A nanobody against a YdhG-like domain-containing protein

The nanobody covers a surface of a YdhG-like domain-containing protein that runs from the N-terminal loop, past helical residues, to strands bearing aromatic side chains. Several lysines lie in the loops around these hydrophobic groups.

Target sequence: MKELKEKFKTIDEYIRTFPAEVQIELEKMKKTIQEVAPEATEAIRYQMPTFRLNNKNLVHFAAFKNHIGFYPIPSGIEAFKKELSLYKQGKGSVQFPLDKPVPYELVKKIVTFRVAENMKESKSGY

Starting nanobody: QVQLVESGGGLVQAGGSLRLSCAASGRSLEDYAVGWYRQAPGKQRELVAAIPFMDETDYGDFVKGRFTISRGNAKNTVYLQMNSLSVEDTAVYYCAAATFFNAYYGTFLESDVAYWGQGTQVTVSS

The two are predicted to dock like this:
């Protein structure tokens, strides 16, 4: 039986595989999430940097050729649909182009929302 | 252990459509990067489409917007919708589940494939 294994064990291992300018943006994303969610723990899920809180995925992020992908889940996208209207979006994803400043202040707001939502969910069980 | 079962192949006239399905036998594909490869006689196997996470996708250059990869509502199924088929799309199509997809470099590395399906024939007639 071939077991599924993550290629990376930590977010830092993931980040170090990219060019220096991409590493800077990924470190900023990581720091931004940690500032808002200091109780969240690091993981790698779906081969992507992930923060978990109360035994649930909180947010994911990843580097792409021309953008940073941010994954606050569908509720995070919907709650900030207006503020995210300038960016390319999927159901639970948004793309922040690397040739423009990444909107870390908006990321803070979205993660703050996700933390509050996560806390409500943890009261109902696991 | 895990078996990937492809379905939906067959004979179709040029300009037509087919929908390929890939299902894992009783196991979730949620944590895998899933993709479709094809191999025509005398040619090397080439990436058609990959869906490494949720709604993130990557396609071979020859696809030119004609195909769409998606995950099914059941977490054990992935689809390839193939539209505007031409004779040049004639090949055996293989489903693959991989432990890693490098989204920044835009590659679905065959060396990271954990499971291959047995393949399904797609034949496009003029």
């Amino acid at each position: 039986m071939k077991e599924l294994k993550e290629k990376f064990k930590t977010i830092d291992e993931y980040i170090r595989t990219f060019p220096a300018e991409v590493q800077i943006e990924l470190e900023k994303m990581k720091k931004t999430i940690q500032e808002v969610a200091p109780e969240a723990t690091e993981a790698i899920r779906y081969q992507m940097p992930t923060f978990r809180l109360n035994n649930k995925n909180l947010v994911h992020f990843a580097a792409f050729k021309n953008h940073i992908g941010f994954y606050p889940i569908p509720s995070g996208i919907e709650a900030f649909k207006k503020e995210l209207s300038l960016y390319k979006q999927g159901k639970g994803s948004v793309q922040f182009p690397l040739d423009k400043p990444v909107p870390y202040e908006l990321v803070k707001k979205i993660v703050t929302f996700r933390v509050a939502e996560n806390m409500k969910e943890s009261k109902s069980g696991y | 252990q895990v078996q990937l079962v492809e379905s939906g192949g067959g004979l179709v006239q040029a300009g037509g459509s087919l929908r390929l399905s890939c299902a894992a036998s009783g196991r979730s594909l949620e944590d895998y990067a899933v993709g479709w490869y094809r191999q025509a006689p005398g040619k090397q196997r080439e990436l058609v489409a990959a869906i490494p996470f949720m709604d993130e996708t990557d396609y071979g250059d020859f696809v030119k917007g004609r195909f769409t990869i998606s995950r099914g509502n059941a977490k054990n199924t992935v689809y390839l919708q193939m539209n505007s088929l031409s004779v040049e799309d004639t090949a055996v199509y293989y489903c693959a589940a991989a432990t890693f997809f490098n989204a920044y470099y835009g590659t679905f590395l065959e060396s990271d494939v954990a499971y291959w399906g047995q393949g399904t024939q797609v034949t496009v007639s003029s």

All structures and effects on binding described here come from a structure prediction model, not from experiments. Residues are numbered sequentially along each chain, not by an antibody scheme. Every swap is in the nanobody, and each mutant is built on and compared with the baseline, the best design so far.

The first mutant, F53->Y + T99->I + F100->L + Y104->F, weakens the modelled interaction. In the baseline, CDR2 residue F53 rests on target Y46, M48 and Y71. In CDR3, T99 meets target L4, F100 lies against target K7, F8 and Q47, and Y104 sits in a pocket formed by target F18, P19, V22, A63, F64 and K65. The mutant cannot be placed reliably, and no single swap can be blamed.

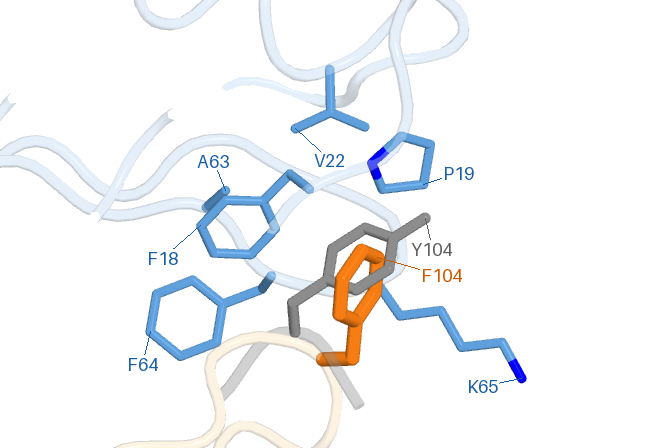
Y104->F beside target F18, P19, V22, A63, F64 and K65, with the old side chain gray, the new one orange and the target's residues blue. In every panel, a dashed line is a polar contact in that particular model; a bond that most other predictions lack is treated as absent in the text.

With E30->D + E56->R + V113->Y + A114->V, the modelled interaction also gets weaker, and the pose is uncertain. Of the original residues, only E56 in CDR2 is well engaged, lying against target F64 and Y71 and hydrogen bonding to the latter. Arginine reverses the charge and its side chain cannot accept a hydrogen bond, a possible cause that this mutant does not isolate.

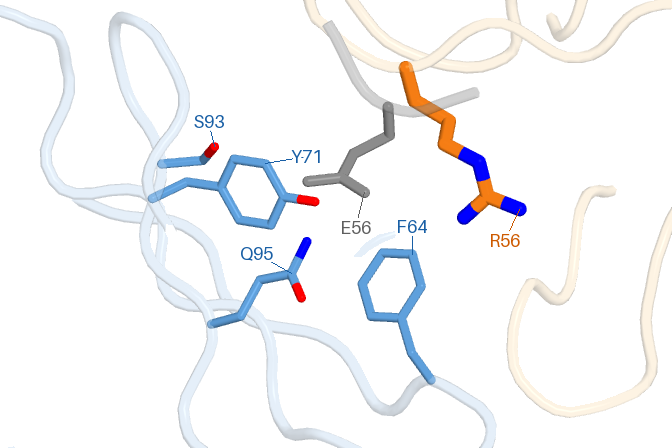
E56->R with target F64, Y71, S93 and Q95.

S28->T + F100->Y + A103->N leaves the modelled interaction about the same, so the baseline stands. Position 28 in CDR1 stays off the target, and Y100 keeps the partners of F100. N103 remains against target F64 and adds a backbone hydrogen bond to target K65, without evident net benefit.

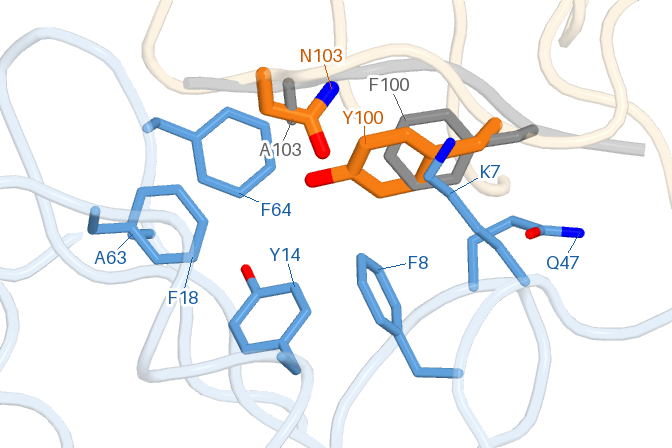
F100->Y and A103->N among target K7, F8, Y14, F18, Q47, A63 and F64.

E30->S + F100->Y + A114->L makes the modelled interaction stronger and becomes the baseline. Position 30 has no lasting contact, Y100 still covers target K7, F8 and Q47, and position 114 grazes target L4 instead of K2. Elsewhere, binder M54 settles onto target Y46 and M48, while binder D31 leaves target L4. The added CDR2 packing may help, but cannot be traced to one swap.

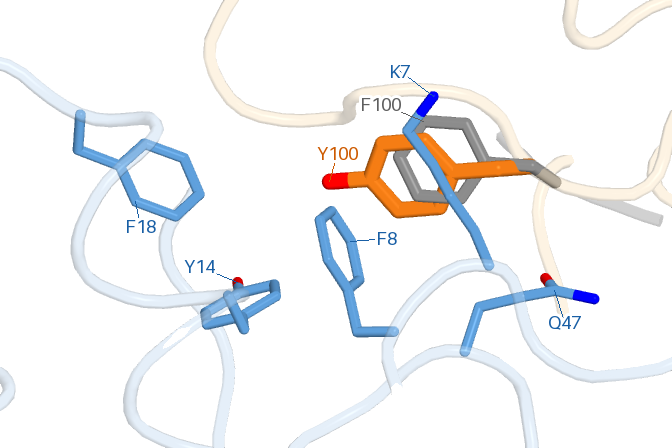
F100->Y with target K7, F8, Y14, F18 and Q47.

The single swap T99->I strengthens the modelled interaction and is kept. This CDR3 position retains its contact with target L4 and its backbone hydrogen bond to target Q47, and now reaches target K7. Isoleucine is branched like threonine but larger and nonpolar, which probably suits the leucine and the hydrocarbon stem of the lysine.

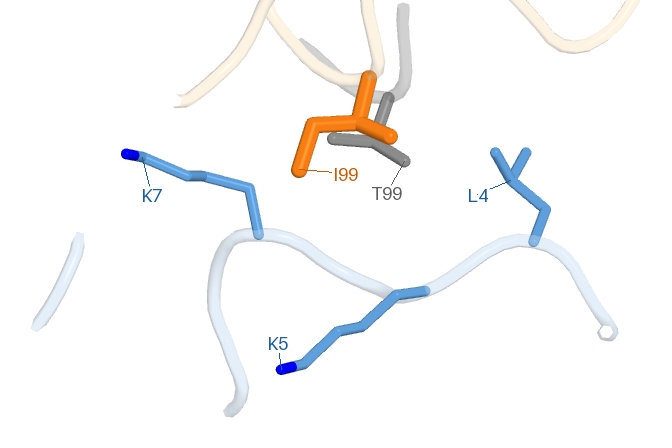
T99->I near target L4, K5 and K7.

After E56->D, the modelled interaction is weaker, and the swap is dropped. Aspartate keeps the contacts with target F64 and Y71, including the hydrogen bond, and binder D55 even regains a hydrogen bond to the backbone of target K91. The contacts do not explain the loss, though the shorter side chain may reach its partners less comfortably.

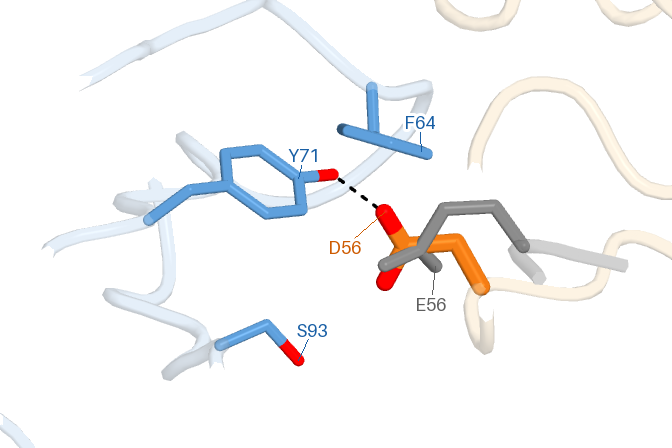
E56->D beside target F64, Y71 and S93.

I99->Y + Y104->I gives a far weaker modelled interaction, with no dependable pose. A bulky ring replaces the isoleucine against target L4 and K7, while the pocket around target F18 and F64 loses its aromatic occupant. Either change could be responsible.

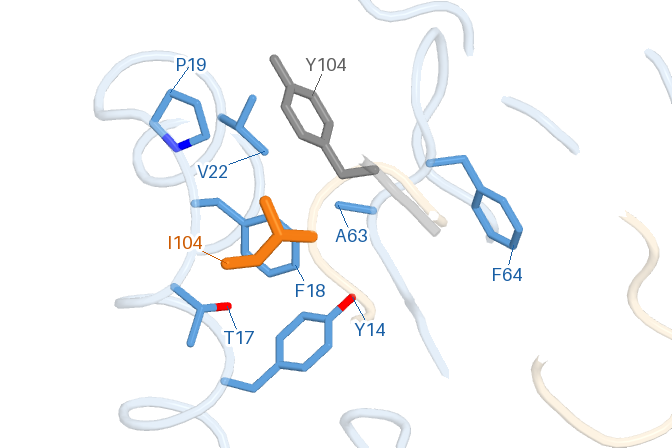
Y104->I, laid onto the earlier design's pose, with target Y14, T17, F18, P19, V22, A63 and F64.

For S28->T + P52->L + M54->L + E56->D, the modelled interaction gets stronger, and all four swaps carry forward. In CDR2, L52 reaches target F64 where proline had no steady partner, and L54 adds target Y71 to Y46 and M48. Binder F53 exchanges target M48 and F64 for Q47. T28 stays clear of the target, and D56 keeps the glutamate's contacts. Since E56->D alone is unfavorable, the leucines against this aromatic surface are the likeliest source of the gain, although neither is tested separately.

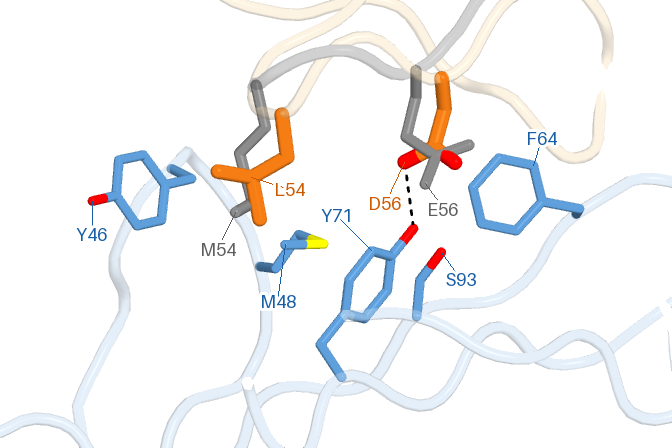
E56->D and M54->L with target Y46, M48, F64, Y71 and S93.

A33->V leaves the modelled interaction essentially unchanged and is not adopted. Neither side chain at this CDR1 position holds a contact with the target.

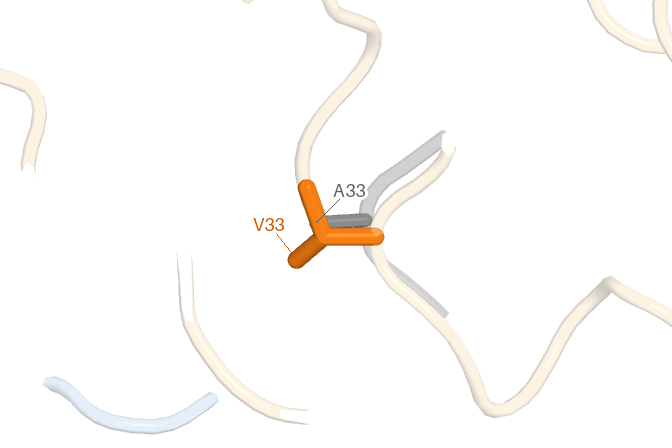
A33->V, with no target residue close enough to be drawn.

With Y104->F alone, the modelled interaction becomes much weaker. Phenylalanine keeps target F18 and P19 but loses V22, A63, F64 and K65. The pose shifts, and in CDR2, L54 leaves target Y46 and D56 leaves target F64. Only a hydroxyl has been removed, so that group presumably helps seat the ring, although no specific hydrogen bond is identified for it.

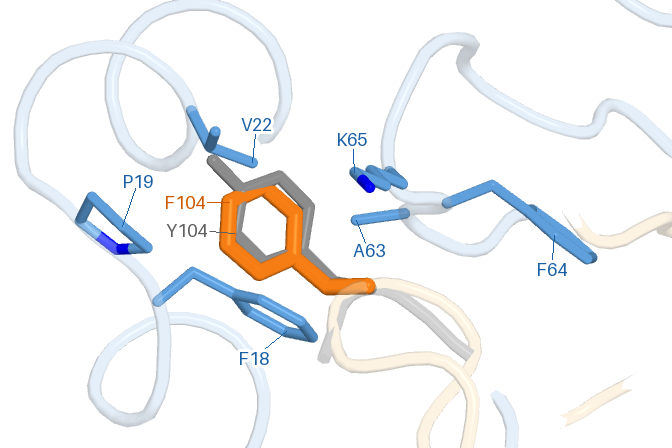
Y104->F among target F18, P19, V22, A63, F64 and K65.

I99->Y + Y100->V + Y104->L greatly weakens the modelled interaction and produces a different pose. Position 99 trades target L4 and Q47 for M1, V100 retains only target Q47, and L104 merely brushes target F8, T17 and F18. Losing the rings at 100 and 104 plausibly unseats CDR3, but Y99 may contribute too.

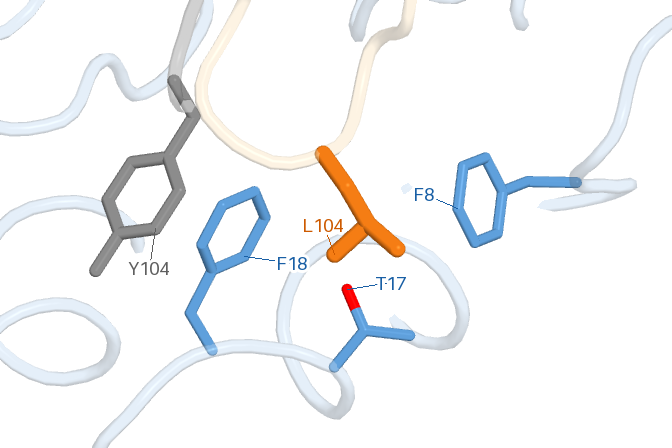
Y104->L with target F8, T17 and F18, the old binder laid onto the new pose.

N102->I also makes the modelled interaction far weaker. This CDR3 asparagine only skims target F18, and isoleucine likewise skims target F8 and Q47. Yet the pose shifts, taking binder Y32 off target L4 and binder L54 off target Y46. Asparagine tolerates backbone angles that isoleucine disfavors, so its role may be to shape the loop.

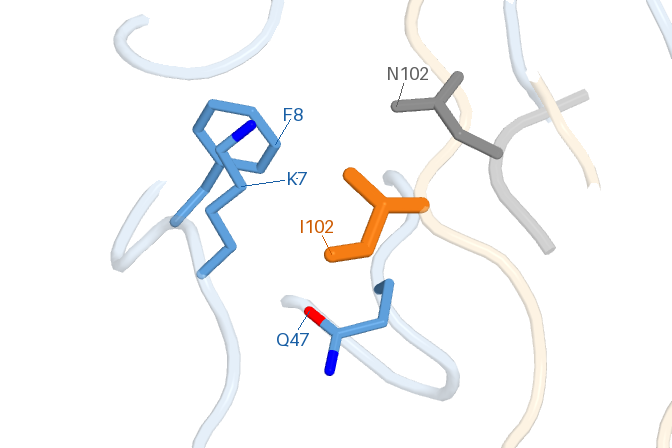
N102->I with target K7, F8 and Q47, the old binder laid onto the new pose.

A33->V + L109->Y yields a stronger modelled interaction and a new baseline. V33 again has no steady partner, and CDR3 position 109 only grazes target K7 before and after. Because A33->V alone is neutral, the tyrosine probably matters, by itself or with the valine, but the contacts do not show why.

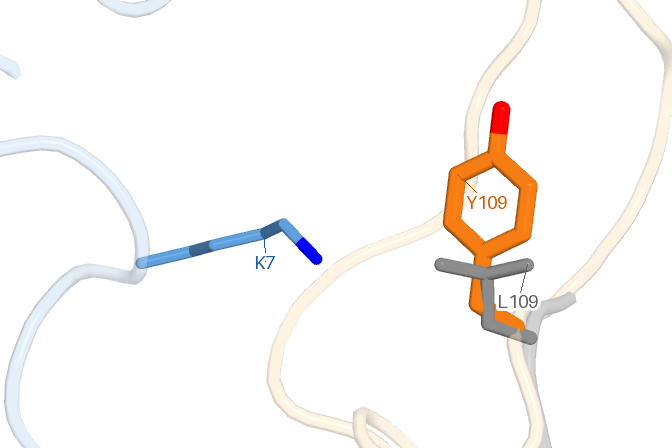
L109->Y near target K7.

With D56->E + V113->I, the modelled interaction grows stronger, and both swaps are kept. Position 113 in CDR3 stays off the target, while E56 has the same contacts with target F64 and Y71 as aspartate. A preference for glutamate's longer reach would agree with the earlier single swap, although I113 may also contribute.

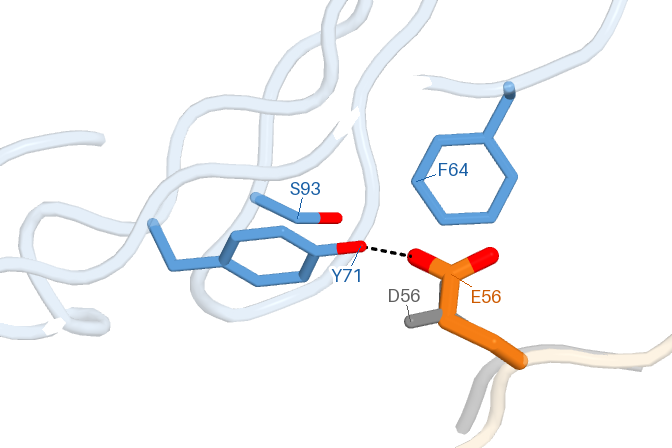
D56->E beside target F64, Y71 and S93.

R27->T + Y32->V + L114->W sharply weakens the modelled interaction. In CDR1, position 27 loses its contact with target M1, and position 32 has no steady contact either way. W114 in CDR3 gains packing against target K2 and L4, so added contact need not mean improvement. The CDR1 swaps might disturb that loop, but the cause is unresolved.

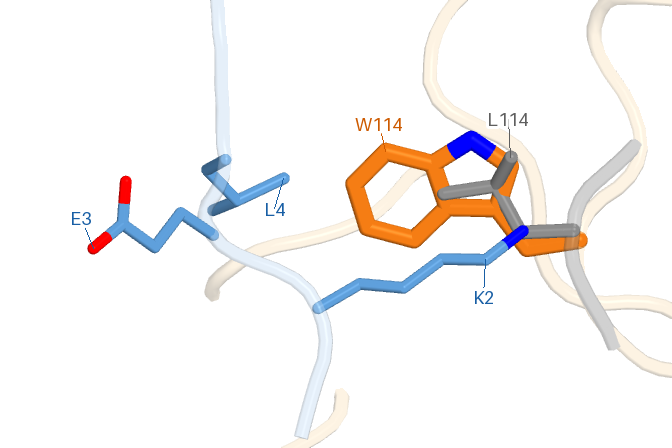
L114->W with target K2, E3 and L4.

The best design is therefore the baseline set by D56->E + V113->I. It differs from the start by S28->T + E30->S + A33->V + P52->L + M54->L + T99->I + F100->Y + L109->Y + V113->I + A114->L. Its interface is confidently predicted, and its modelled interaction is far stronger than that of the starting nanobody.

Final sequence: QVQLVESGGGLVQAGGSLRLSCAASGRTLSDYVVGWYRQAPGKQRELVAAILFLDETDYGDFVKGRFTISRGNAKNTVYLQMNSLSVEDTAVYYCAAAIYFNAYYGTFYESDILYWGQGTQVTVSS

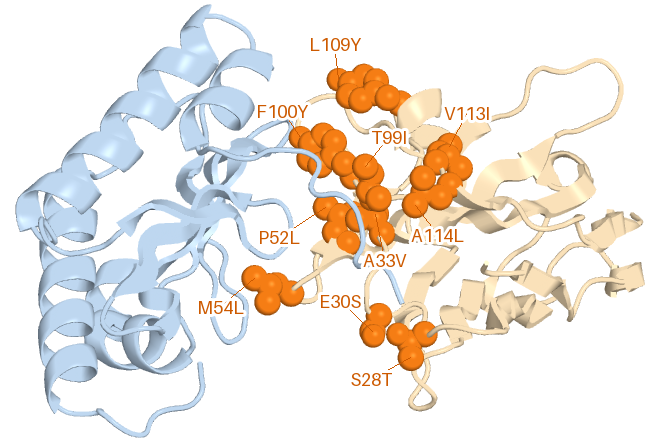
The final complex, with the target pale blue, the binder pale orange and side chains that differ from the start as orange spheres.

The predictions favor a binder that grips this target through CDR3 and CDR2. In CDR3, they favor tyrosine at 104 in the pocket around target F18 and F64, and an aromatic ring at 100 against target K7, F8 and Q47. Isoleucine is preferred to threonine at 99, although it is not among the final design's steady contacts. In support, binder A103 forms a backbone hydrogen bond with target K65, binder Y105 rests on target P19, and binder D112 makes a salt bridge with target K7. In CDR2, the favored design has hydrophobic residues at 52 to 54 near target Y46, M48 and Y71, and glutamate at 56 hydrogen bonding to target Y71. The predictions argue against replacing binder Y104, even with phenylalanine, and against isoleucine at 102 despite that position's scant contact. Arginine at 56, tyrosine at 99, aliphatic residues at 100 and the joint change at 27, 32 and 114 also look unfavorable, though each is seen only in mutants with several swaps.